The target is a CinA family protein from an unclassified Flavobacterium, possibly a single domain of it: MPSEFVTKCSKVLAAKEWNIAFAESATAGRMSAEFSMTKESGKILRGGIACYEVFVKEQILNVPHAMIEKYTPESAEVTKKLAEQMTKLFNAKVTVAVTGLTTEVKPLKNL

The starting binder is a 120-residue nanobody: DVQLVESGGGLVQPGGSLRLSCAASGDISSIKFSGWYRQAPGKQRELVATILENGKTYYADSVKGRFTISRDNAKNTVYLQMNSLRPEDTAVYYCNALIRGSDGGAFQYWGQGTLVTVSS

Computed backbone of the complex, before any changes:
């Protein structure tokens, strides 16, 4: 059963005709999985990627290596960059990046 | 929808070789990356090897020089050639891929796993 919060979020997203995608490190895809269990998931969920591994952050989501070395893979700075880069990989109005220390939520640029 | 099906696991003696295959079927517009993880009993799942859409590869340090990842794009299949196998390579091996479908959504998929046992 998805949580009450996820259920409410999915209904709001569906009503706005907005879609959502996730880059998850510490949650290991749990957020994507909870959203997939909602009735609205077919309308709103555009995808998800597990990004615990540094190679995923660097090579798939194109976070600069120097940034990961400077700030660490789980930093707020890297988490913000992950959310920004999500729009290049997923066609979604809302992108969410979650690392072990931080969460970043970024709507599509022209919202 | 997409399915990933692994094959090629089994029992092998130390120093031997195995080739794992993972075939992707279903709604596939592109495969952004594919590869292999493994999980030994009582251990966390760890990355073994991956191959990106552009052909670039990554290997865990523990398998460099012994394992080779490759793919056949026409068959949507990724392979792991495992040479010089050691008892510590014993694990369930999982295929993993990020696949974009016809609707433009991209999702990670996992196979059910195939057991590799390296033992005399």
């Amino acid at each position: 059963m998805p949580s009450e919060f996820v259920t409410k979020c999915s209904k709001v997203l569906a009503a706005k005709e907005w879609n959502i995608a996730f880059a998850e490190s510490a949650t290991a895809g749990r957020m994507s999985a909870e959203f997939s269990m909602t009735k609205e998931s077919g309308k709103i969920l555009r995808g998800g990627i597990a990004c615990y591994e540094v190679f995923v952050k660097e090579q798939i989501l194109n976070v600069p290596h120097a940034m990961i070395e400077k700030y660490t893979p789980e930093s707020a700075e890297v988490t913000k960059k992950l959310a920004e880069q999500m729009t290049k990989l997923f066609n979604a109005k809302v992108t969410v990046a979650v690392t072990g220390l931080t969460t970043e939520v970024k709507p599509l640029k022209n919202l | 929808d997409v399915q990933l099906v692994e094959s090629g696991g089994g029992l092998v003696q130390p120093g031997g070789s195995l080739r794992l295959s993972c075939a992707a079927s279903g709604d596939i517009s592109s495969i952004k990356f594919s590869g292999w993880y493994r999980q030994a009993p009582g251990k966390q799942r760890e990355l073994v090897a991956t191959i990106l859409e552009n052909g670039k590869t990554y290997y865990a340090d523990s398998v460099k020089g012994r394992f080779t990842i490759s793919r056949d794009n026409a068959k949507n299949t990724v392979y792991l050639q495992m040479n010089s196998l050691r008892p510590e390579d014993t694990a369930v091996y999982y295929c993993n891929a990020l696949i974009r479908g016809s609707d433009g959504g991209a999702f990670q998929y996992w196979g059910q796993g195939t057991l590799v046992t390296v033992s005399s």

The target site spans a loop and strand from L45 to A50, the loop residue E53, and helical residues including F55, V56, Q59, I60, L89 and F90. Nanobody numbering simply counts along the chain. All structures and outcomes here are computed, and none has been tested at the bench. Each mutant is built on, and compared with, the current lead, the best design up to that point.

## Mutant 1

Q: The starting nanobody has no reliable placement on the target, so its contacts are unknown. Do K32→I in CDR1, with G105→R and Q108→M in CDR3, improve predicted binding?

A: Yes, greatly, and all three carry forward. A defined pose appears, with I32 against the target's L89 and M108 against its I49. R105 lies along the target's R46 and hydrogen-bonds to the L45 backbone. Trading two polar side chains for greasy ones plausibly suits this hydrophobic surface, though the swaps share the credit.

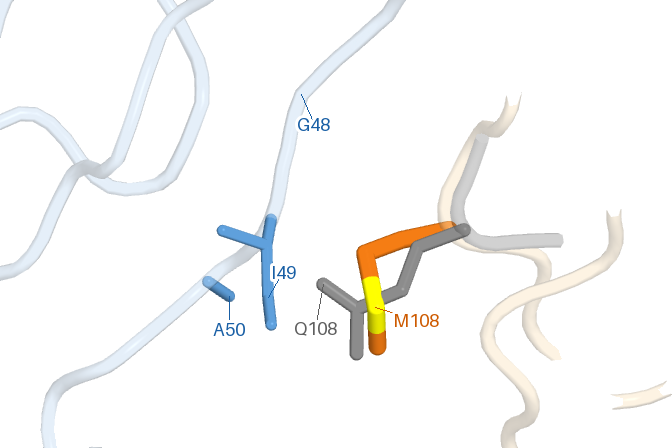
Q108→M beside target G48, I49 and A50, with the old side chain gray, the new one orange and the target blue. Here and below, any dashes link polar atoms that lie close in one sampled model; some don't hold up in repeat predictions, and the text doesn't count them.

## Mutant 2

Q: Binder T50 touches the target's F55, while A106 pairs backbones with target R46 and G48 and touches F90. If only predicted gains are worth keeping, does T50→M with A106→E qualify?

A: It doesn't; predicted binding drops sharply and the pose becomes uncertain. Glutamate would put a charge beside a hydrophobic ring, and methionine may crowd F55.

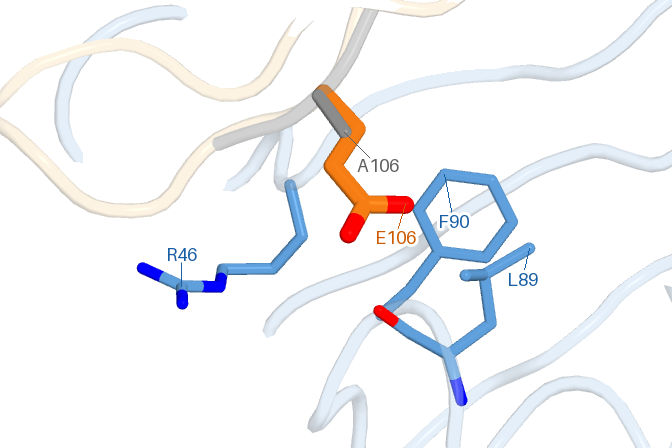
A106→E near target R46, L89 and F90, overlaid on the lead's pose.

## Mutant 3

Q: Binder Y58 contacts target F55 and Q59, hydrogen-bonding to the latter. L98 meets target I49, and R100 hydrogen-bonds to the target's L89 backbone. Are Y58→L, L98→S and R100→K likely to reinforce the interaction?

A: No, it is predicted to be badly undermined, with no dependable pose. Serine gives up hydrophobic surface at 98, and lysine may not reproduce arginine's hydrogen-bond geometry.

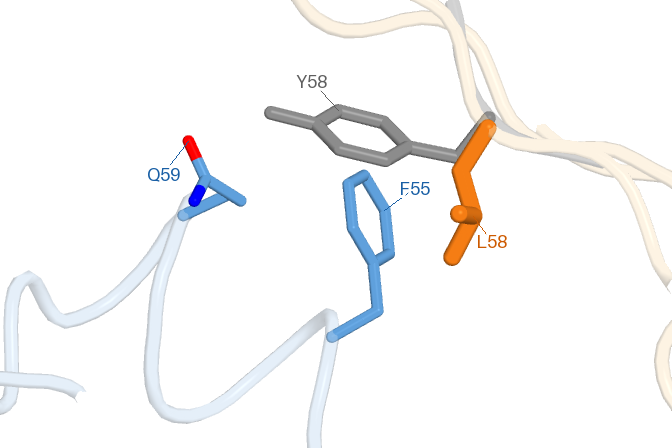
Y58→L near target F55 and Q59, overlaid on the lead's pose.

## Mutant 4

Q: Binder F33 rests on target I49 and I60, and L98 on I49. With F33→Y and L98→F, is the nanobody predicted to bind less or more avidly?

A: More avidly, in the model, and this becomes the current lead. Y33 now meets target F55, V56 and I60, while F98 keeps I49 and adds L89 and F90. The two rings seem to cover the hydrophobic patch more fully, although the framework's Y37 loses touch with target E53.

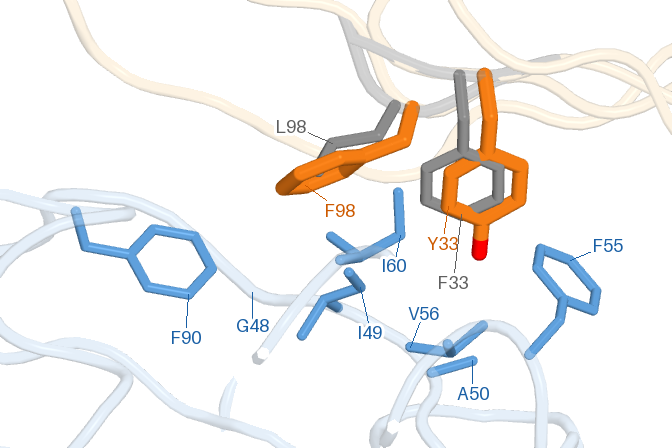
F33→Y and L98→F among target I49, F55, V56, I60 and F90.

## Mutant 5

Q: Binder T50 and L52 both touch target F55, L52 also reaches Q59, and D103 makes a backbone hydrogen bond with target R46. For predicted binding, are T50→S, L52→T and D103→S an improvement or a regression?

A: A large regression, though a pose survives. S50 and T52 still touch F55, but T52 misses Q59, S103 only grazes R46, and R105 loses its bond to the target's L45. Binder Y37 and M108 pick up target E53 and A50, respectively. Those gains apparently cannot offset thinner packing and lost hydrogen bonds.

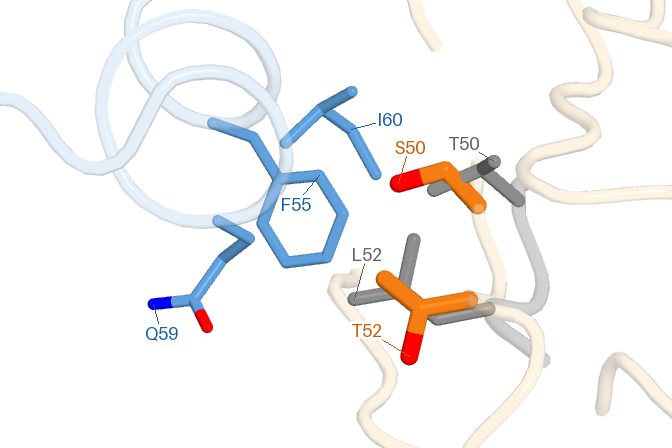
L52→T and T50→S beside target F55, Q59 and I60.

## Mutant 6

Q: Binder Y33 sits against target F55, V56 and I60, and Y58 against F55 and Q59. Are Y33→I and Y58→K bad news for predicted binding?

A: Yes, it suffers badly, and the model cannot place the nanobody with confidence. Isoleucine probably spans less of the patch than a ring does, and lysine brings a charge near F55.

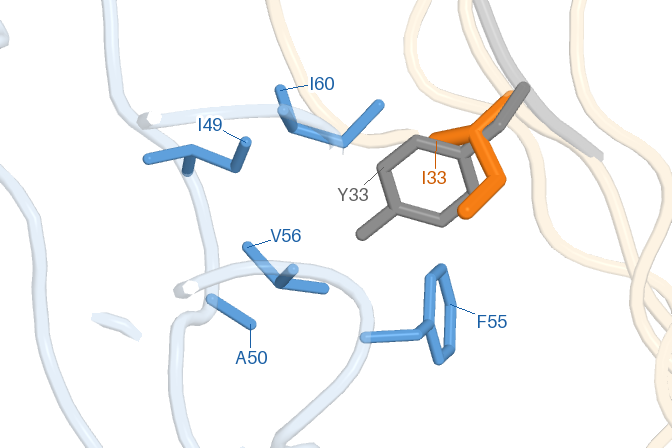
Y33→I near target F55, V56 and I60, overlaid on the lead's pose.

## Mutant 7

Q: Binder Y33 covers target F55, V56 and I60, A106 lies against R46, G48 and F90, and M108 meets I49. Do Y33→F, A106→L and M108→E improve on the current lead?

A: No, they are a long step backward in predicted binding, leaving no settled pose. An earlier lead docked with F33, so suspicion falls more on leucine's bulk at 106 and glutamate's charge beside I49.

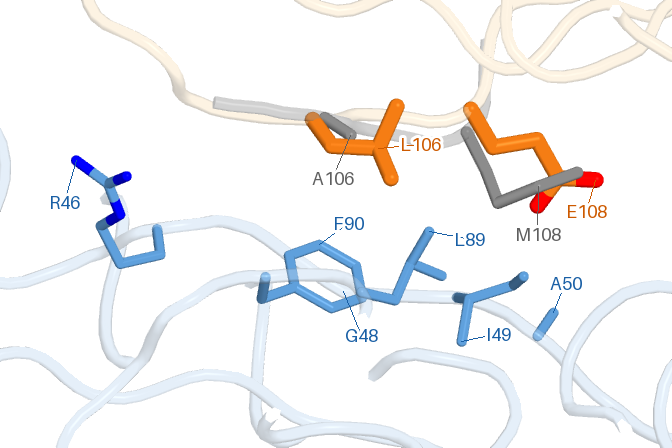
A106→L and M108→E near target R46, G48, I49 and F90.

## Mutant 8

Q: Binder S29 and N54 have no consistent target contact, while Y58 touches target F55 and Q59. Do S29→F, N54→S and Y58→I earn a place by raising predicted binding?

A: They don't; it falls steeply and the placement becomes unreliable. The contacts do not reveal which swap matters. Residues outside the interface could act indirectly, by shaping CDR1 or CDR2.

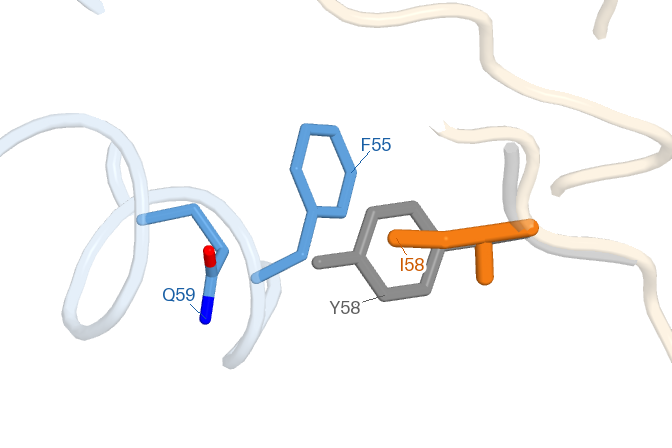
Y58→I near target F55 and Q59, overlaid on the lead's pose.

## Mutant 9

Q: Binder L52 and Y58 each lean on target F55 and Q59. Are L52→R and Y58→F likely to strengthen the interaction?

A: No, it is predicted to weaken greatly, with no clear pose. Removing the hydroxyl at 58 is chemically modest, so a long, charged arginine beside F55 seems the likelier problem.

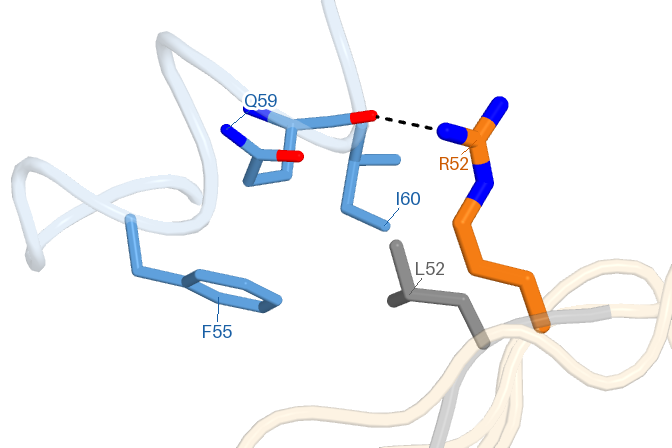
L52→R near target F55, Q59 and I60.

## Mutant 10

Q: Binder T50 touches target F55, while K56 and R100 hydrogen-bond to target Q59 and the L89 backbone, respectively. Do T50→K, K56→Q and R100→H make predicted binding less or more avid?

A: Far less avid, and no convincing pose emerges. Lysine may be too long and charged for position 50, and the shorter replacements at 56 and 100 may fall short of their partners.

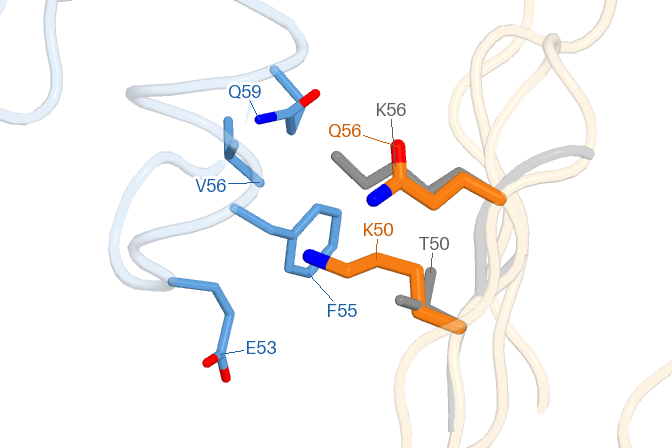
T50→K and K56→Q near target E53, F55 and Q59, overlaid on the lead's pose.

## Mutant 11

Q: Binder L52 contacts target F55 and Q59, R100 bonds to the L89 backbone, and G104 just brushes R46. Are L52→Q, R100→Y and G104→R a predicted improvement or regression?

A: A severe regression, with the docking left in doubt. Glutamine makes a hydrophobic contact polar, tyrosine lacks arginine's array of hydrogen-bond donors, and R104 could repel the target's R46.

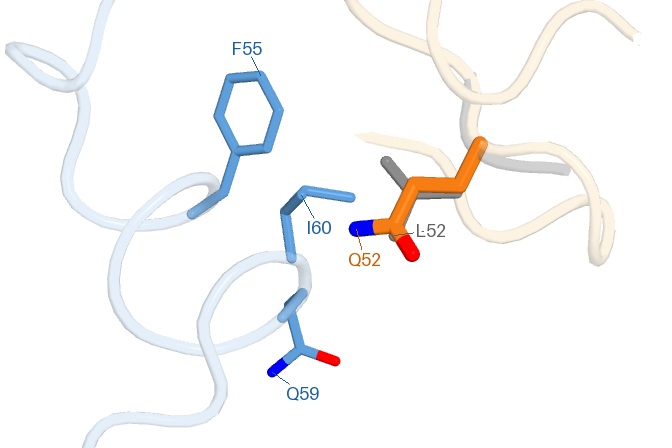
L52→Q near target F55, Q59 and I60, overlaid on the lead's pose.

## Mutant 12

Q: Binder T50 sits by target F55, and R100 bonds to the target's L89 backbone. Do T50→Y and R100→K spell trouble for predicted binding?

A: Yes, serious trouble, and the pose is no longer trustworthy. Tyrosine may be too large at 50, and keeping a positive charge at 100 may not preserve the hydrogen bond. Either could be responsible.

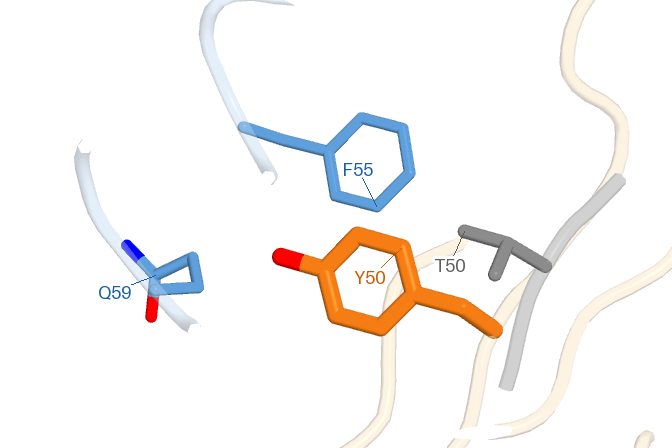
T50→Y near target F55 and Q59.

## Mutant 13

Q: Binder D103, R105 and A106 all contact target R46, with hydrogen bonds running from this stretch to L45, R46 and G48. A106 also touches F90. Do D103→A, R105→H and A106→I improve predicted binding?

A: No, it is much worse, with no firm pose. Backbone bonds can outlast a side-chain swap, but only if the loop keeps its shape. Branched isoleucine may disturb the close pairing at 106, and histidine lacks arginine's reach.

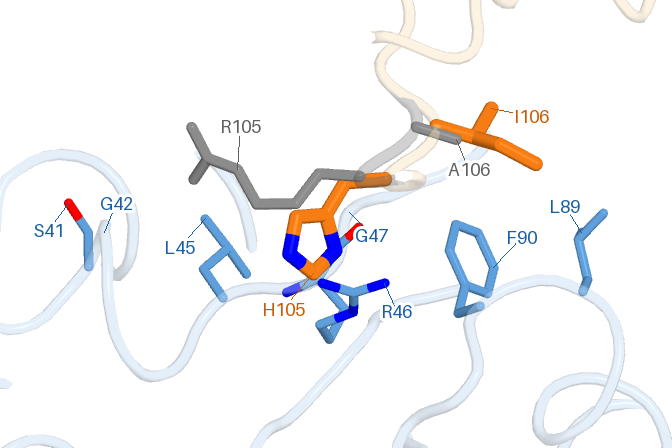
A106→I and R105→H near target L45, R46 and F90, overlaid on the lead's pose.

## Mutant 14

Q: Binder R105 touches target R46 and bonds to the L45 backbone, while F107 rests on L45 and G47. If predicted binding must rise, do R105→I and F107→L make the cut?

A: They don't; it drops a long way and the placement is unresolved. Isoleucine's side chain cannot hydrogen-bond, and leucine may cover the exposed backbone at G47 less well than a flat ring.

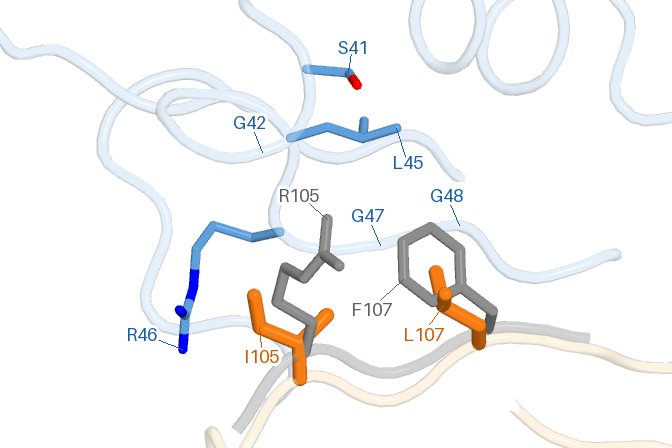
F107→L and R105→I near target L45, R46 and G47, overlaid on the lead's pose.

## Mutant 15

Q: Binder F98 meets target I49, L89 and F90, A106 meets R46, G48 and F90, and F107 meets L45 and G47. Are F98→L, A106→G and F107→L likely to reinforce the interaction?

A: No, the prediction is a heavy loss, without a credible pose. All three shrink side chains, probably thinning the packing, and glycine may loosen the backbone pairing. L98 alone is an unlikely explanation, since an earlier lead docked with it.

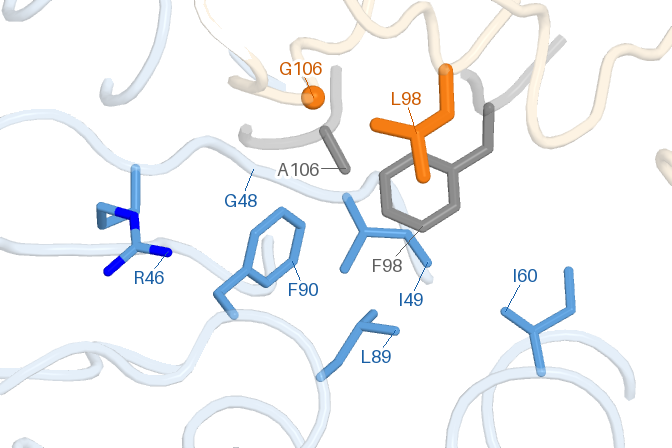
A106→G and F98→L near target G48, I49, L89 and F90.

## Mutant 16

Q: Binder T50 and L52 share target F55, L52 also touches Q59, and R100 bonds to the L89 backbone. With T50→V, L52→M and R100→F, is predicted binding less or more avid?

A: Much less avid, and the pose is uncertain. The first two swaps roughly preserve size, whereas phenylalanine at 100 has no side-chain donor for L89, making it a plausible culprit.

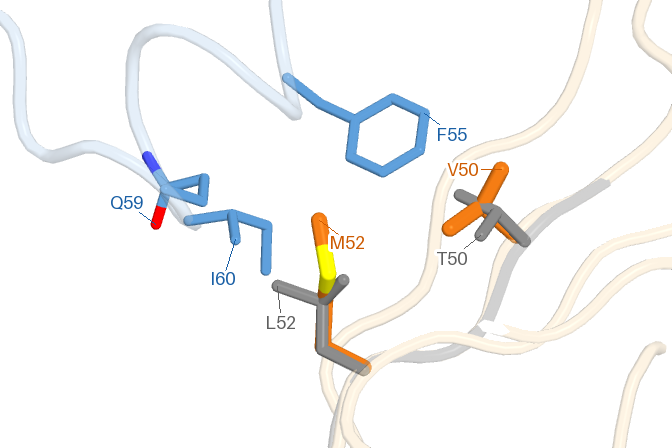
L52→M and T50→V near target F55, Q59 and I60, overlaid on the lead's pose.

## Mutant 17

Q: Binder S34 and T57 make no regular target contact, while Y58 touches target F55 and Q59. Are S34→M, T57→L and Y58→I a predicted improvement or regression?

A: An improvement, and all three pass into the current lead. I58 touches only F55, and M34 and L57 stay clear of the target. Elsewhere, binder Y37, K56 and M108 gain packing against target E53, Q59 and A50, respectively, suggesting a small resettling of the interface. Y58→I also appears in mutant 8, so its accompanying swaps evidently matter.

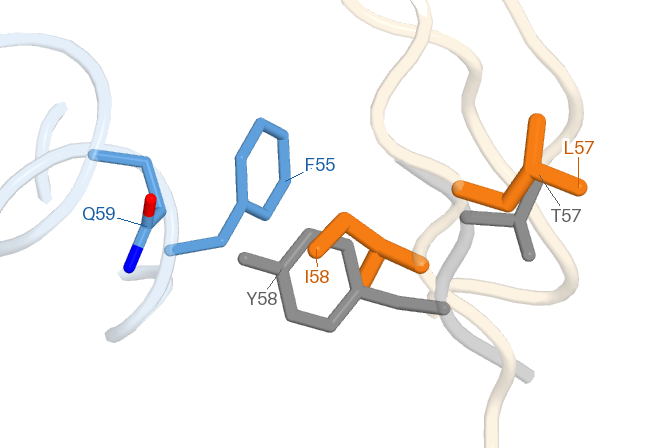
Y58→I and T57→L near target F55 and Q59.

## Mutant 18

Q: Binder I32 now touches target I60, T50 touches F55, and L52 reaches F55, Q59 and I60. Are I32→L, T50→S and L52→F bad news for predicted binding?

A: Yes, it falls sharply and no reliable pose remains. Mutant 5 keeps a pose with S50, so the altered shapes at 32 and 52, both beside I60, may be what upsets the fit.

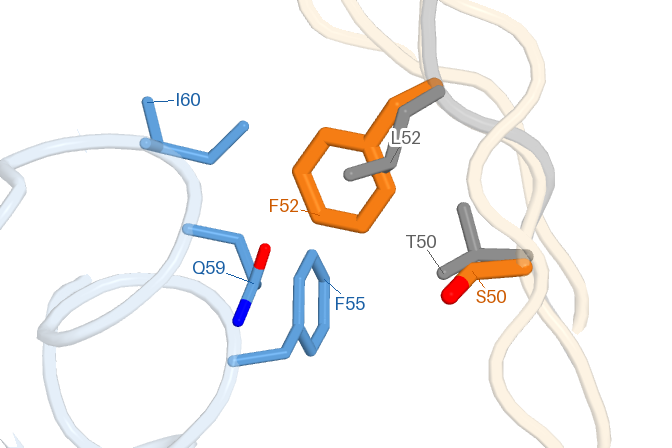
L52→F and T50→S near target F55, Q59 and I60, overlaid on the lead's pose.

## What the predictions favor

The best design overall is mutant 17, carrying K32→I, F33→Y, S34→M, T57→L, Y58→I, L98→F, G105→R and Q108→M. Its predicted binding is far better than the starting nanobody's, though the modelled interface is only moderately confident.

Its sequence is: DVQLVESGGGLVQPGGSLRLSCAASGDISSIIYMGWYRQAPGKQRELVATILENGKLIYADSVKGRFTISRDNAKNTVYLQMNSLRPEDTAVYYCNAFIRGSDGRAFMYWGQGTLVTVSS

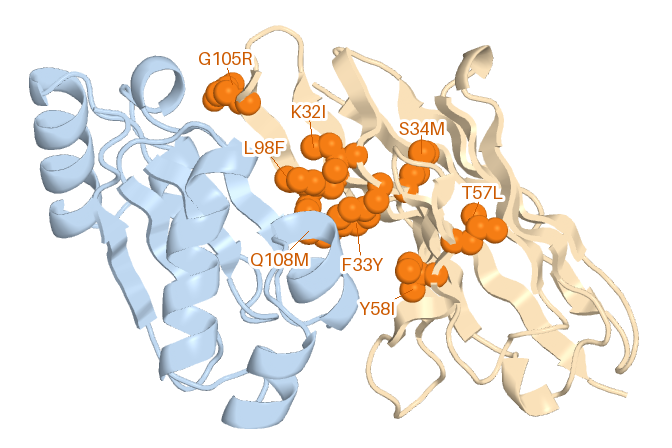
The whole final complex, with the target pale blue, the binder pale orange and side chains that differ from the start as orange spheres.

The predictions favor well-fitted hydrophobic cover for the target's F55, V56 and I60: a ring at binder position 33, aliphatic side chains at 32 and 52, a compact threonine at 50, and isoleucine or tyrosine at 58. Framework L47 adds packing on F55, while Y37 hydrogen-bonds to target E53 and K56 touches Q59.

For the target's I49, A50, L89 and F90, they favor phenylalanine at 98 and methionine at 108, with arginine at 100 bonding to the L89 backbone. Along target L45 to G48, CDR3 supplies backbone hydrogen bonds from D103, G104 and a small alanine at 106, flanked by R105 on target R46 and the F107 ring on L45 and G47.

The changes to avoid are new charges against the hydrophobic patches, extra bulk at 50 or 106, and shrinking the aromatic contacts at 33, 98 and 107. Every mutant replacing T50, L52, R100 or A106 fares much worse in the predictions, but because swaps always come in groups, these are patterns rather than proven effects of single residues.